A proline wedged between two cysteines marks the centre of the binding site on this archaeal DUF59 domain-containing protein. A histidine-bearing loop leads into it, and a helix runs on beyond it. The binder is an antibody Fv. All structures and binding effects described here come from computation rather than measurement.

Target sequence: MSTRSYAKLQRQVAEVFANWQDPHGRGSLNENGDLKGIEISESGQIRMAINPAHPHCPCCLIDFRDLRTTLLKNKRINSVEINIIGIPANNRWANAINE

Starting binder: VH: QVQLVQSGAEVKKPGASVKVSCKASGYTFNFYAIHWVRQAPGQGLEWMGTILYLIGATNYAQKFQGRVSMTRDTSTSTVYMELSSLRYEDTAVYYCARLDPKRDPTTGRIYNAGLDYWGQGTLVTVSS VL: QSVLTQPASVSGSPGQSITISCTGTSSDVLSSNDVSWYQQHPGKAPKLMIYEVSERPSGVSSRFSGSKSGNTASLTISGLQAEDEADYYCFSDTGYSGAVFGGGTKLTVL

Numbering is sequential along each chain, not by an antibody scheme. At the start, heavy-chain A33, L52, L99 and P101 surround that proline, target P58. Light-chain D34 hydrogen-bonds to target H24, and light-chain D93 to target H54 and H56. Each step alters the incumbent, the best design so far.

## Step 1: Two tyrosines and a glycine

The changes are heavy-chain Y32F + light-chain Y96F + light-chain G98E. Light-chain Y96 rests against target P55 and shares a backbone hydrogen bond with target A53; the other two residues only graze the target. The binder's predicted hold is about unchanged, and the incumbent stays.

Light-chain F96 makes no steady contact, while heavy-chain hydrogen bonds are both lost and gained. The tyrosine's contacts appear dispensable, or compensated elsewhere.

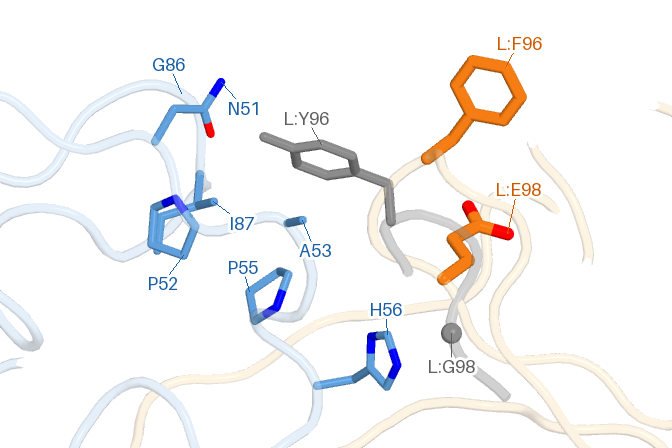
Light-chain Y96F + G98E near target A53, P55 and H56, with old side chains gray, new ones orange and target residues blue. Each close-up shows one of several predicted models, with close polar atoms joined by dashes; the text counts only contacts that most of the models share.

## Step 2: A ring on the helix

In heavy-chain F31L + R109G, the phenylalanine starts against target L61, I62 and R65, and the arginine skims target D22 and P23. With these installed, the binder is expected to prove roughly equivalent, so neither is kept.

The leucine reaches only target I62, and the glycine has no lasting partner. Broad coverage of the helix from heavy-chain position 31 seems unnecessary.

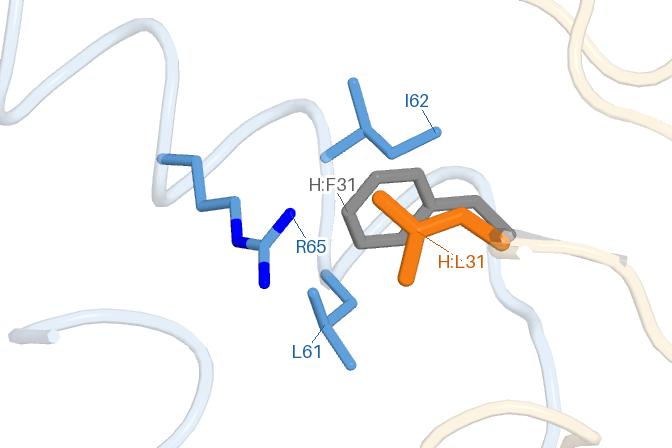
Heavy-chain F31L beside target L61, I62 and R65.

## Step 3: Beside the cysteines

Heavy-chain N112L + light-chain G95F replaces an asparagine touching target C59 and a glycine brushing target A53 to H56. The modelled interaction suffers greatly, and the incumbent stands.

Yet contacts grow: the leucine adds target C57, and the phenylalanine meets target R26, A53 and H54. These gains do not explain the loss, though hydrophobic bulk might strain the loops or shield polar groups from water.

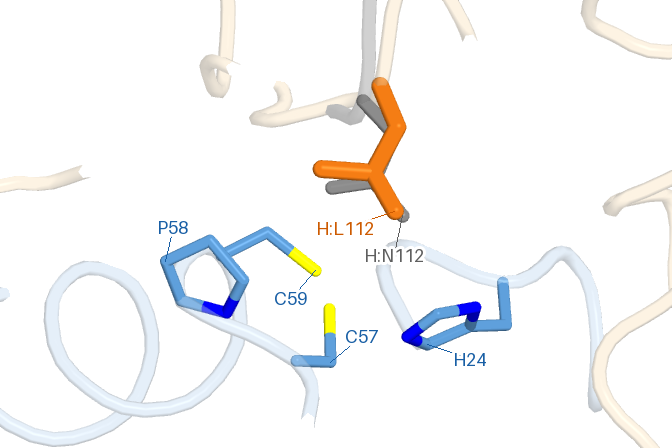
Heavy-chain N112L with target H24, C57, P58 and C59.

## Step 4: An arginine and a tyrosine

Next comes heavy-chain R103W + light-chain Y96F. The arginine forms a salt bridge with target D66, and the tyrosine engages target A53 and P55. The variant loses much of its predicted affinity and is dropped.

The tryptophan merely brushes target I62 and D66, while the phenylalanine lies against target P55 and I87 without the backbone bond. Since light-chain Y96F is tolerated in step 1, the missing salt bridge is the likelier cause.

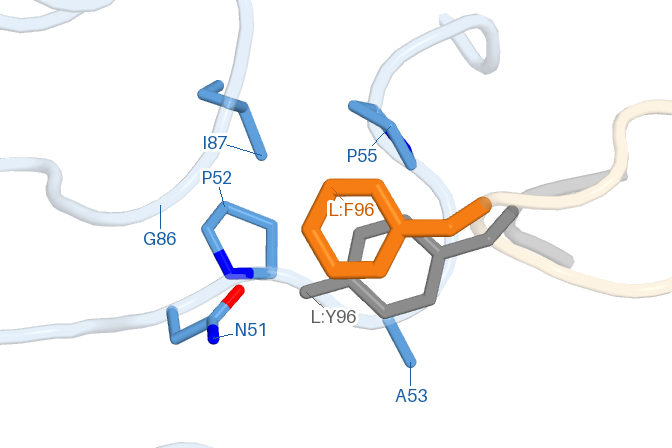
Light-chain Y96F beside target A53, P55 and I87.

## Step 5: Facing the histidines

This step combines heavy-chain R109S + light-chain S32L + light-chain D93H. The arginine and serine lightly touch the target's D22 to H24 stretch, whereas the aspartate hydrogen-bonds to target H54 and H56. Against the incumbent, the changes are predicted to leave a far poorer binder and are discarded.

No reliable binding arrangement emerges, so new contacts cannot be read. Losing a compact carboxylate that serves two histidines is a plausible cause, though it is not isolated.

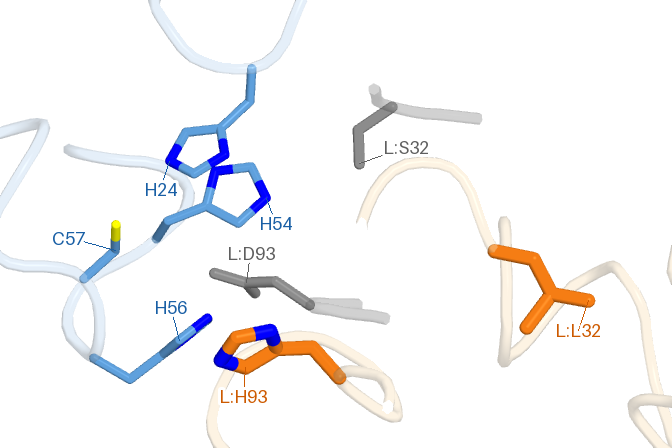
Light-chain D93H + S32L with target H24, H54 and H56.

## Step 6: Around the central proline

In heavy-chain L99P + heavy-chain P101I + light-chain Y96F, both original heavy-chain residues contact target P58, the proline also meeting target C59 and I62. The tyrosine adjoins target A53 and P55. The variant is predicted to bind less avidly than the incumbent, which remains.

Heavy-chain P99 scarcely reaches target P58, heavy-chain I101 misses target C59, and light-chain F96 keeps only the backbone bond. Because proline restricts the backbone, moving it may reshape the loop.

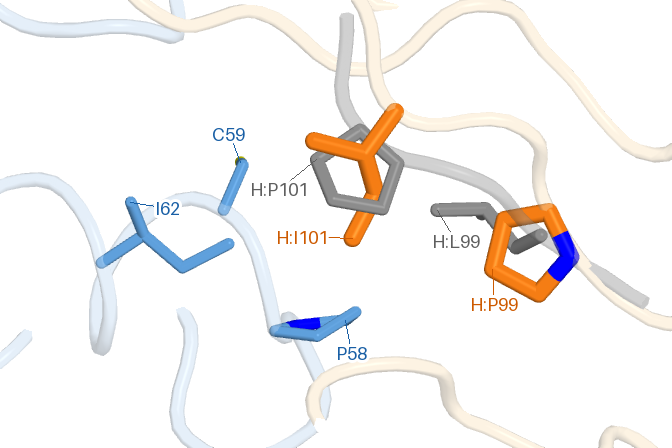
Heavy-chain L99P + P101I around target P58, C59 and I62.

## Step 7: Neighbours in CDR-H3

Heavy-chain I110W + Y111S alters an isoleucine seated on target C59 and I62 and a tyrosine just reaching target C59. The computed hold on the target loosens, and the pair is set aside.

The tryptophan retains target I62 and hydrogen-bonds to target D66, but heavy-chain R103 loses its salt bridge to that aspartate. The large ring may displace a more valuable partner, consistent with step 4.

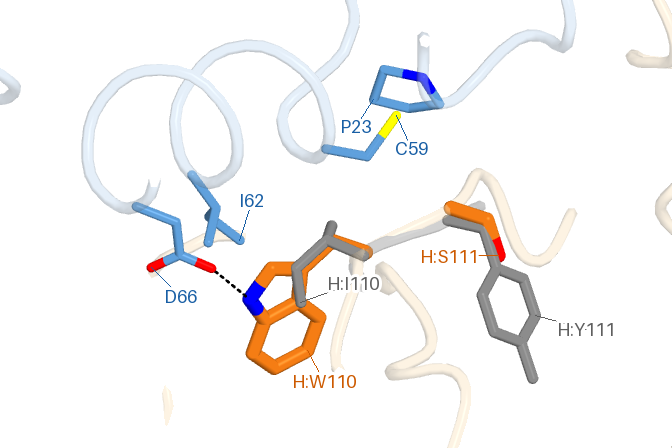
Heavy-chain I110W + Y111S near target P23, C59, I62 and D66.

## Step 8: Two serines

Heavy-chain A33S + light-chain Y96S changes an alanine against target P58 and the tyrosine at target A53 and P55. With both installed, the binder is predicted to prove superior, and it becomes the incumbent.

Heavy-chain S33 still touches target P58. Light-chain S96 keeps the backbone bond to target A53 but gives up target P55, and heavy-chain G56 loses its bond to target R92. No new contact accounts for the gain, and neither serine can be credited alone.

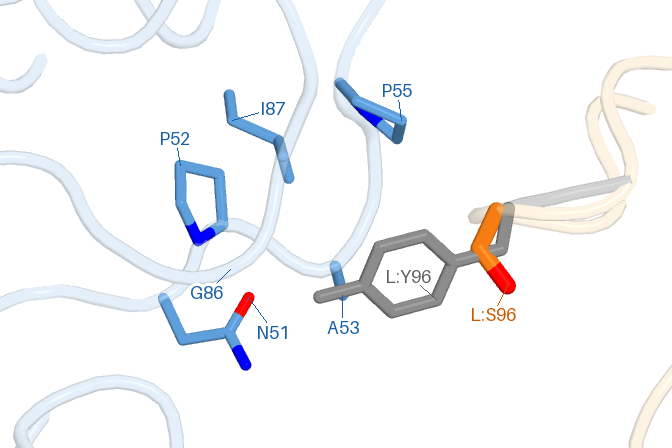
Light-chain Y96S beside target A53 and P55.

## Step 9: An isomer and an indole

The changes are heavy-chain I110L + light-chain D34W. The isoleucine covers target C59 and I62, and the aspartate hydrogen-bonds to target H24. The predicted interaction suffers, so neither carries forward.

The leucine shifts to target P23, I62 and D63. The tryptophan spreads over target H24, H56 and C57 without the aspartate's bond, and target H56 loses its bonds to heavy-chain N59 and light-chain D93. Added surface probably fails to repay the disrupted polar network.

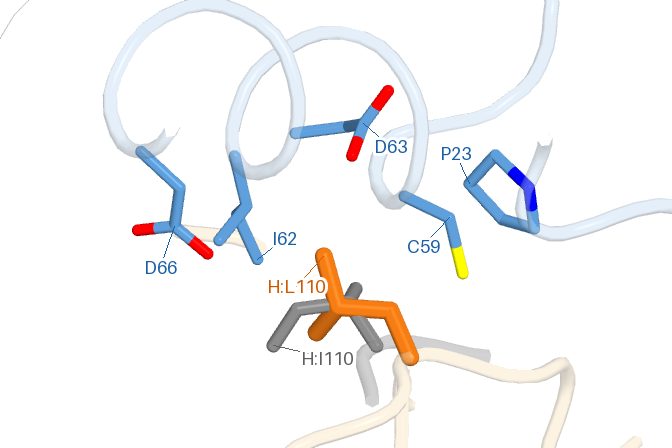
Heavy-chain I110L among target P23, C59, I62 and D63.

## Step 10: Along CDR-L3

Light-chain T94I + S96K replaces a threonine with no stable contact and the serine bonded through its backbone to target A53. The variant gains predicted affinity and takes over as incumbent.

The lysine preserves that bond, lies along target A53, P55 and I87, and hydrogen-bonds to target N51. Its hydrocarbon stem and polar tip seem well matched to this mixed surface. The isoleucine stays off the target, although an indirect contribution remains possible.

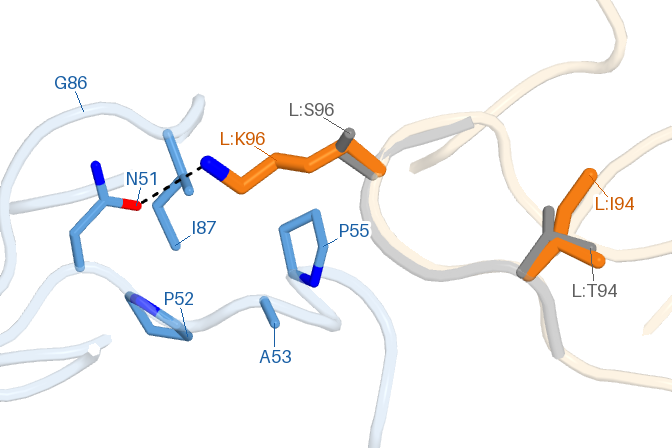
Light-chain T94I + S96K with target N51, A53, P55 and I87.

## Step 11: A charge added, a charge removed

In heavy-chain I55D + light-chain K96L, the isoleucine starts against target R92 and W93, with a backbone hydrogen bond to the former. The lysine spans target N51, A53, P55 and I87. Against the incumbent, the pair is predicted to leave a much poorer binder and is rejected.

The aspartate touches only target R92, forming no salt bridge, and the leucine only target P55. Both positions shed hydrogen bonds and nonpolar contact, so both probably contribute.

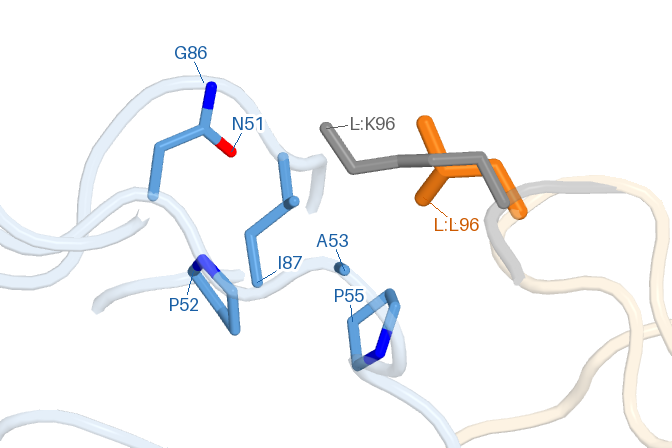
Light-chain K96L near target N51, A53, P55 and I87.

## Step 12: Methionine and leucine

Heavy-chain Y32M + light-chain K96L replaces the same lysine, bonded to target N51 and A53, along with a tyrosine grazing target P58. The variant is expected to bind less avidly than the incumbent, which is retained.

The methionine is just as peripheral. The leucine keeps the backbone bond and target P55 but lacks target N51 and I87, suggesting that the lysine's reach and polar tip matter.

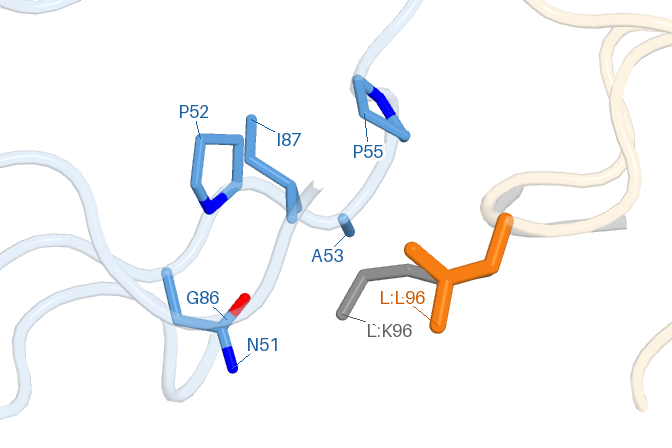
Light-chain K96L facing target N51, P55 and I87.

## Step 13: At the margins

Heavy-chain L54R + light-chain G95H changes two lightly engaged residues, the leucine near target L61 and A96 and the glycine near target A53 to H56. The modelled hold is essentially unchanged, leaving the incumbent in place.

The arginine forms a salt bridge with target E99 but approaches positively charged target R65, so attraction and repulsion may cancel. The histidine makes only glancing contact.

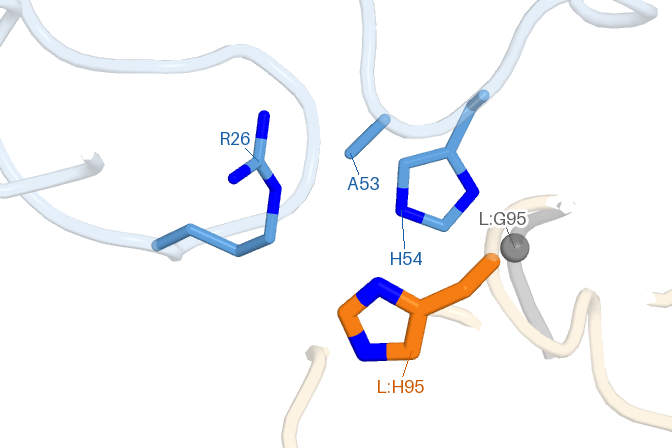
Light-chain G95H beside target R26, A53 and H54.

## Step 14: Across the heavy-chain loops

In heavy-chain F31Y + G56D + Y111R, the phenylalanine covers target L61, I62 and R65, the glycine skims target R92, and the outgoing tyrosine skims target C59. With these installed, the binder is predicted to prove superior, and all three carry forward.

Heavy-chain Y31 contacts only target I62, heavy-chain D56 makes a backbone hydrogen bond to target R92, and heavy-chain R111 remains marginal. Meanwhile heavy-chain R109 gains contact with target W20, a bond to the backbone of target Q21 and a salt bridge with target D63. The benefit may therefore be partly indirect, with no single change shown to cause it.

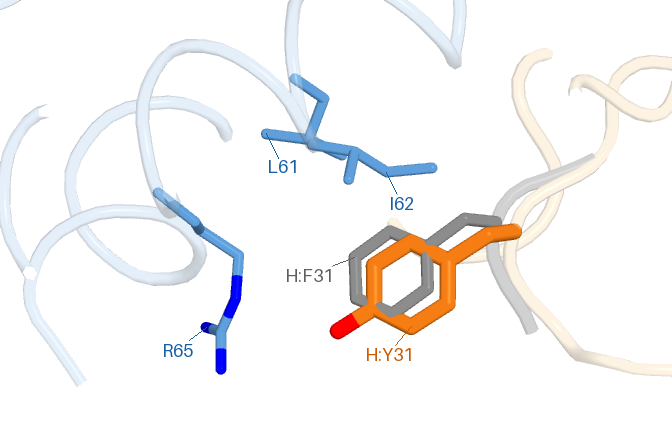
Heavy-chain F31Y with target L61, I62 and R65.

## Step 15: Three hydrophobic replacements

Heavy-chain Y31F + P101I + R111V replaces the tyrosine on target I62, the proline on target P58 and C59, and the arginine near target P23 and C59. The computed interaction suffers severely, and the incumbent stays.

The isoleucine keeps the proline's partners, but the phenylalanine disengages and the valine hardly reaches the target. Heavy-chain S33 loses target P58, and heavy-chain R109 loses target W20 and Q21. Altered loop shape is a plausible reason, as in step 6.

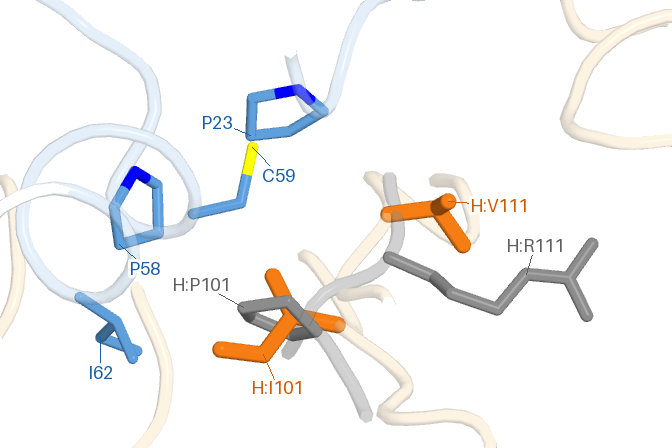
Heavy-chain P101I + R111V near target P23, P58, C59 and I62.

## What the target wants

The best design comes from step 14 and is predicted to bind far better than the start, with a confidently modelled interface. It carries heavy-chain F31Y + A33S + G56D + Y111R and light-chain T94I + Y96K.

Final binder: VH: QVQLVQSGAEVKKPGASVKVSCKASGYTFNYYSIHWVRQAPGQGLEWMGTILYLIDATNYAQKFQGRVSMTRDTSTSTVYMELSSLRYEDTAVYYCARLDPKRDPTTGRIRNAGLDYWGQGTLVTVSS VL: QSVLTQPASVSGSPGQSITISCTGTSSDVLSSNDVSWYQQHPGKAPKLMIYEVSERPSGVSSRFSGSKSGNTASLTISGLQAEDEADYYCFSDIGKSGAVFGGGTKLTVL

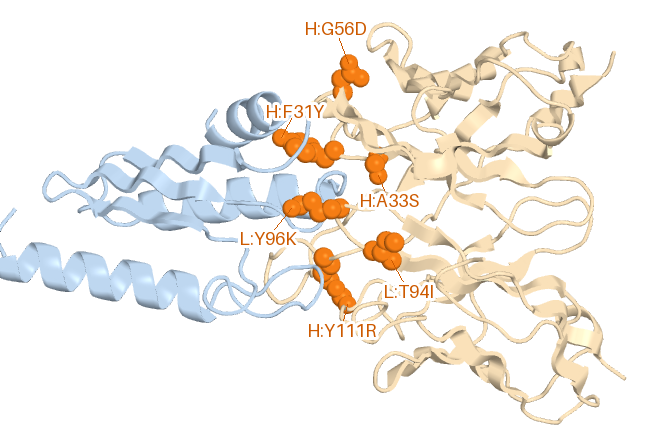
The final complex, with the target pale blue, the binder pale orange and side chains that differ from the start as orange spheres.

The predictions favor a close enclosure of target P58: a small residue at heavy-chain 33, leucines at heavy-chain 52 and 99, and proline at heavy-chain 101. Isoleucines at heavy-chain 55 and 110 extend the nonpolar contact to target W93 and I62.

Around this core, they favor specific polar partners. Light-chain D34 and D93 hold the target's histidines, heavy-chain R103 and R109 pair with target D66 and D63, and the long light-chain K96 reaches target N51 while its backbone bonds to target A53.

Although the changes come in groups, the predictions argue against breaking the salt bridge to target D66, replacing those light-chain aspartates with rings, or exchanging heavy-chain P101 or light-chain K96 for branched hydrophobic residues. Extra bulk is best avoided where it costs an existing salt bridge or a hydrogen bond to the histidines, even when it touches more of the target.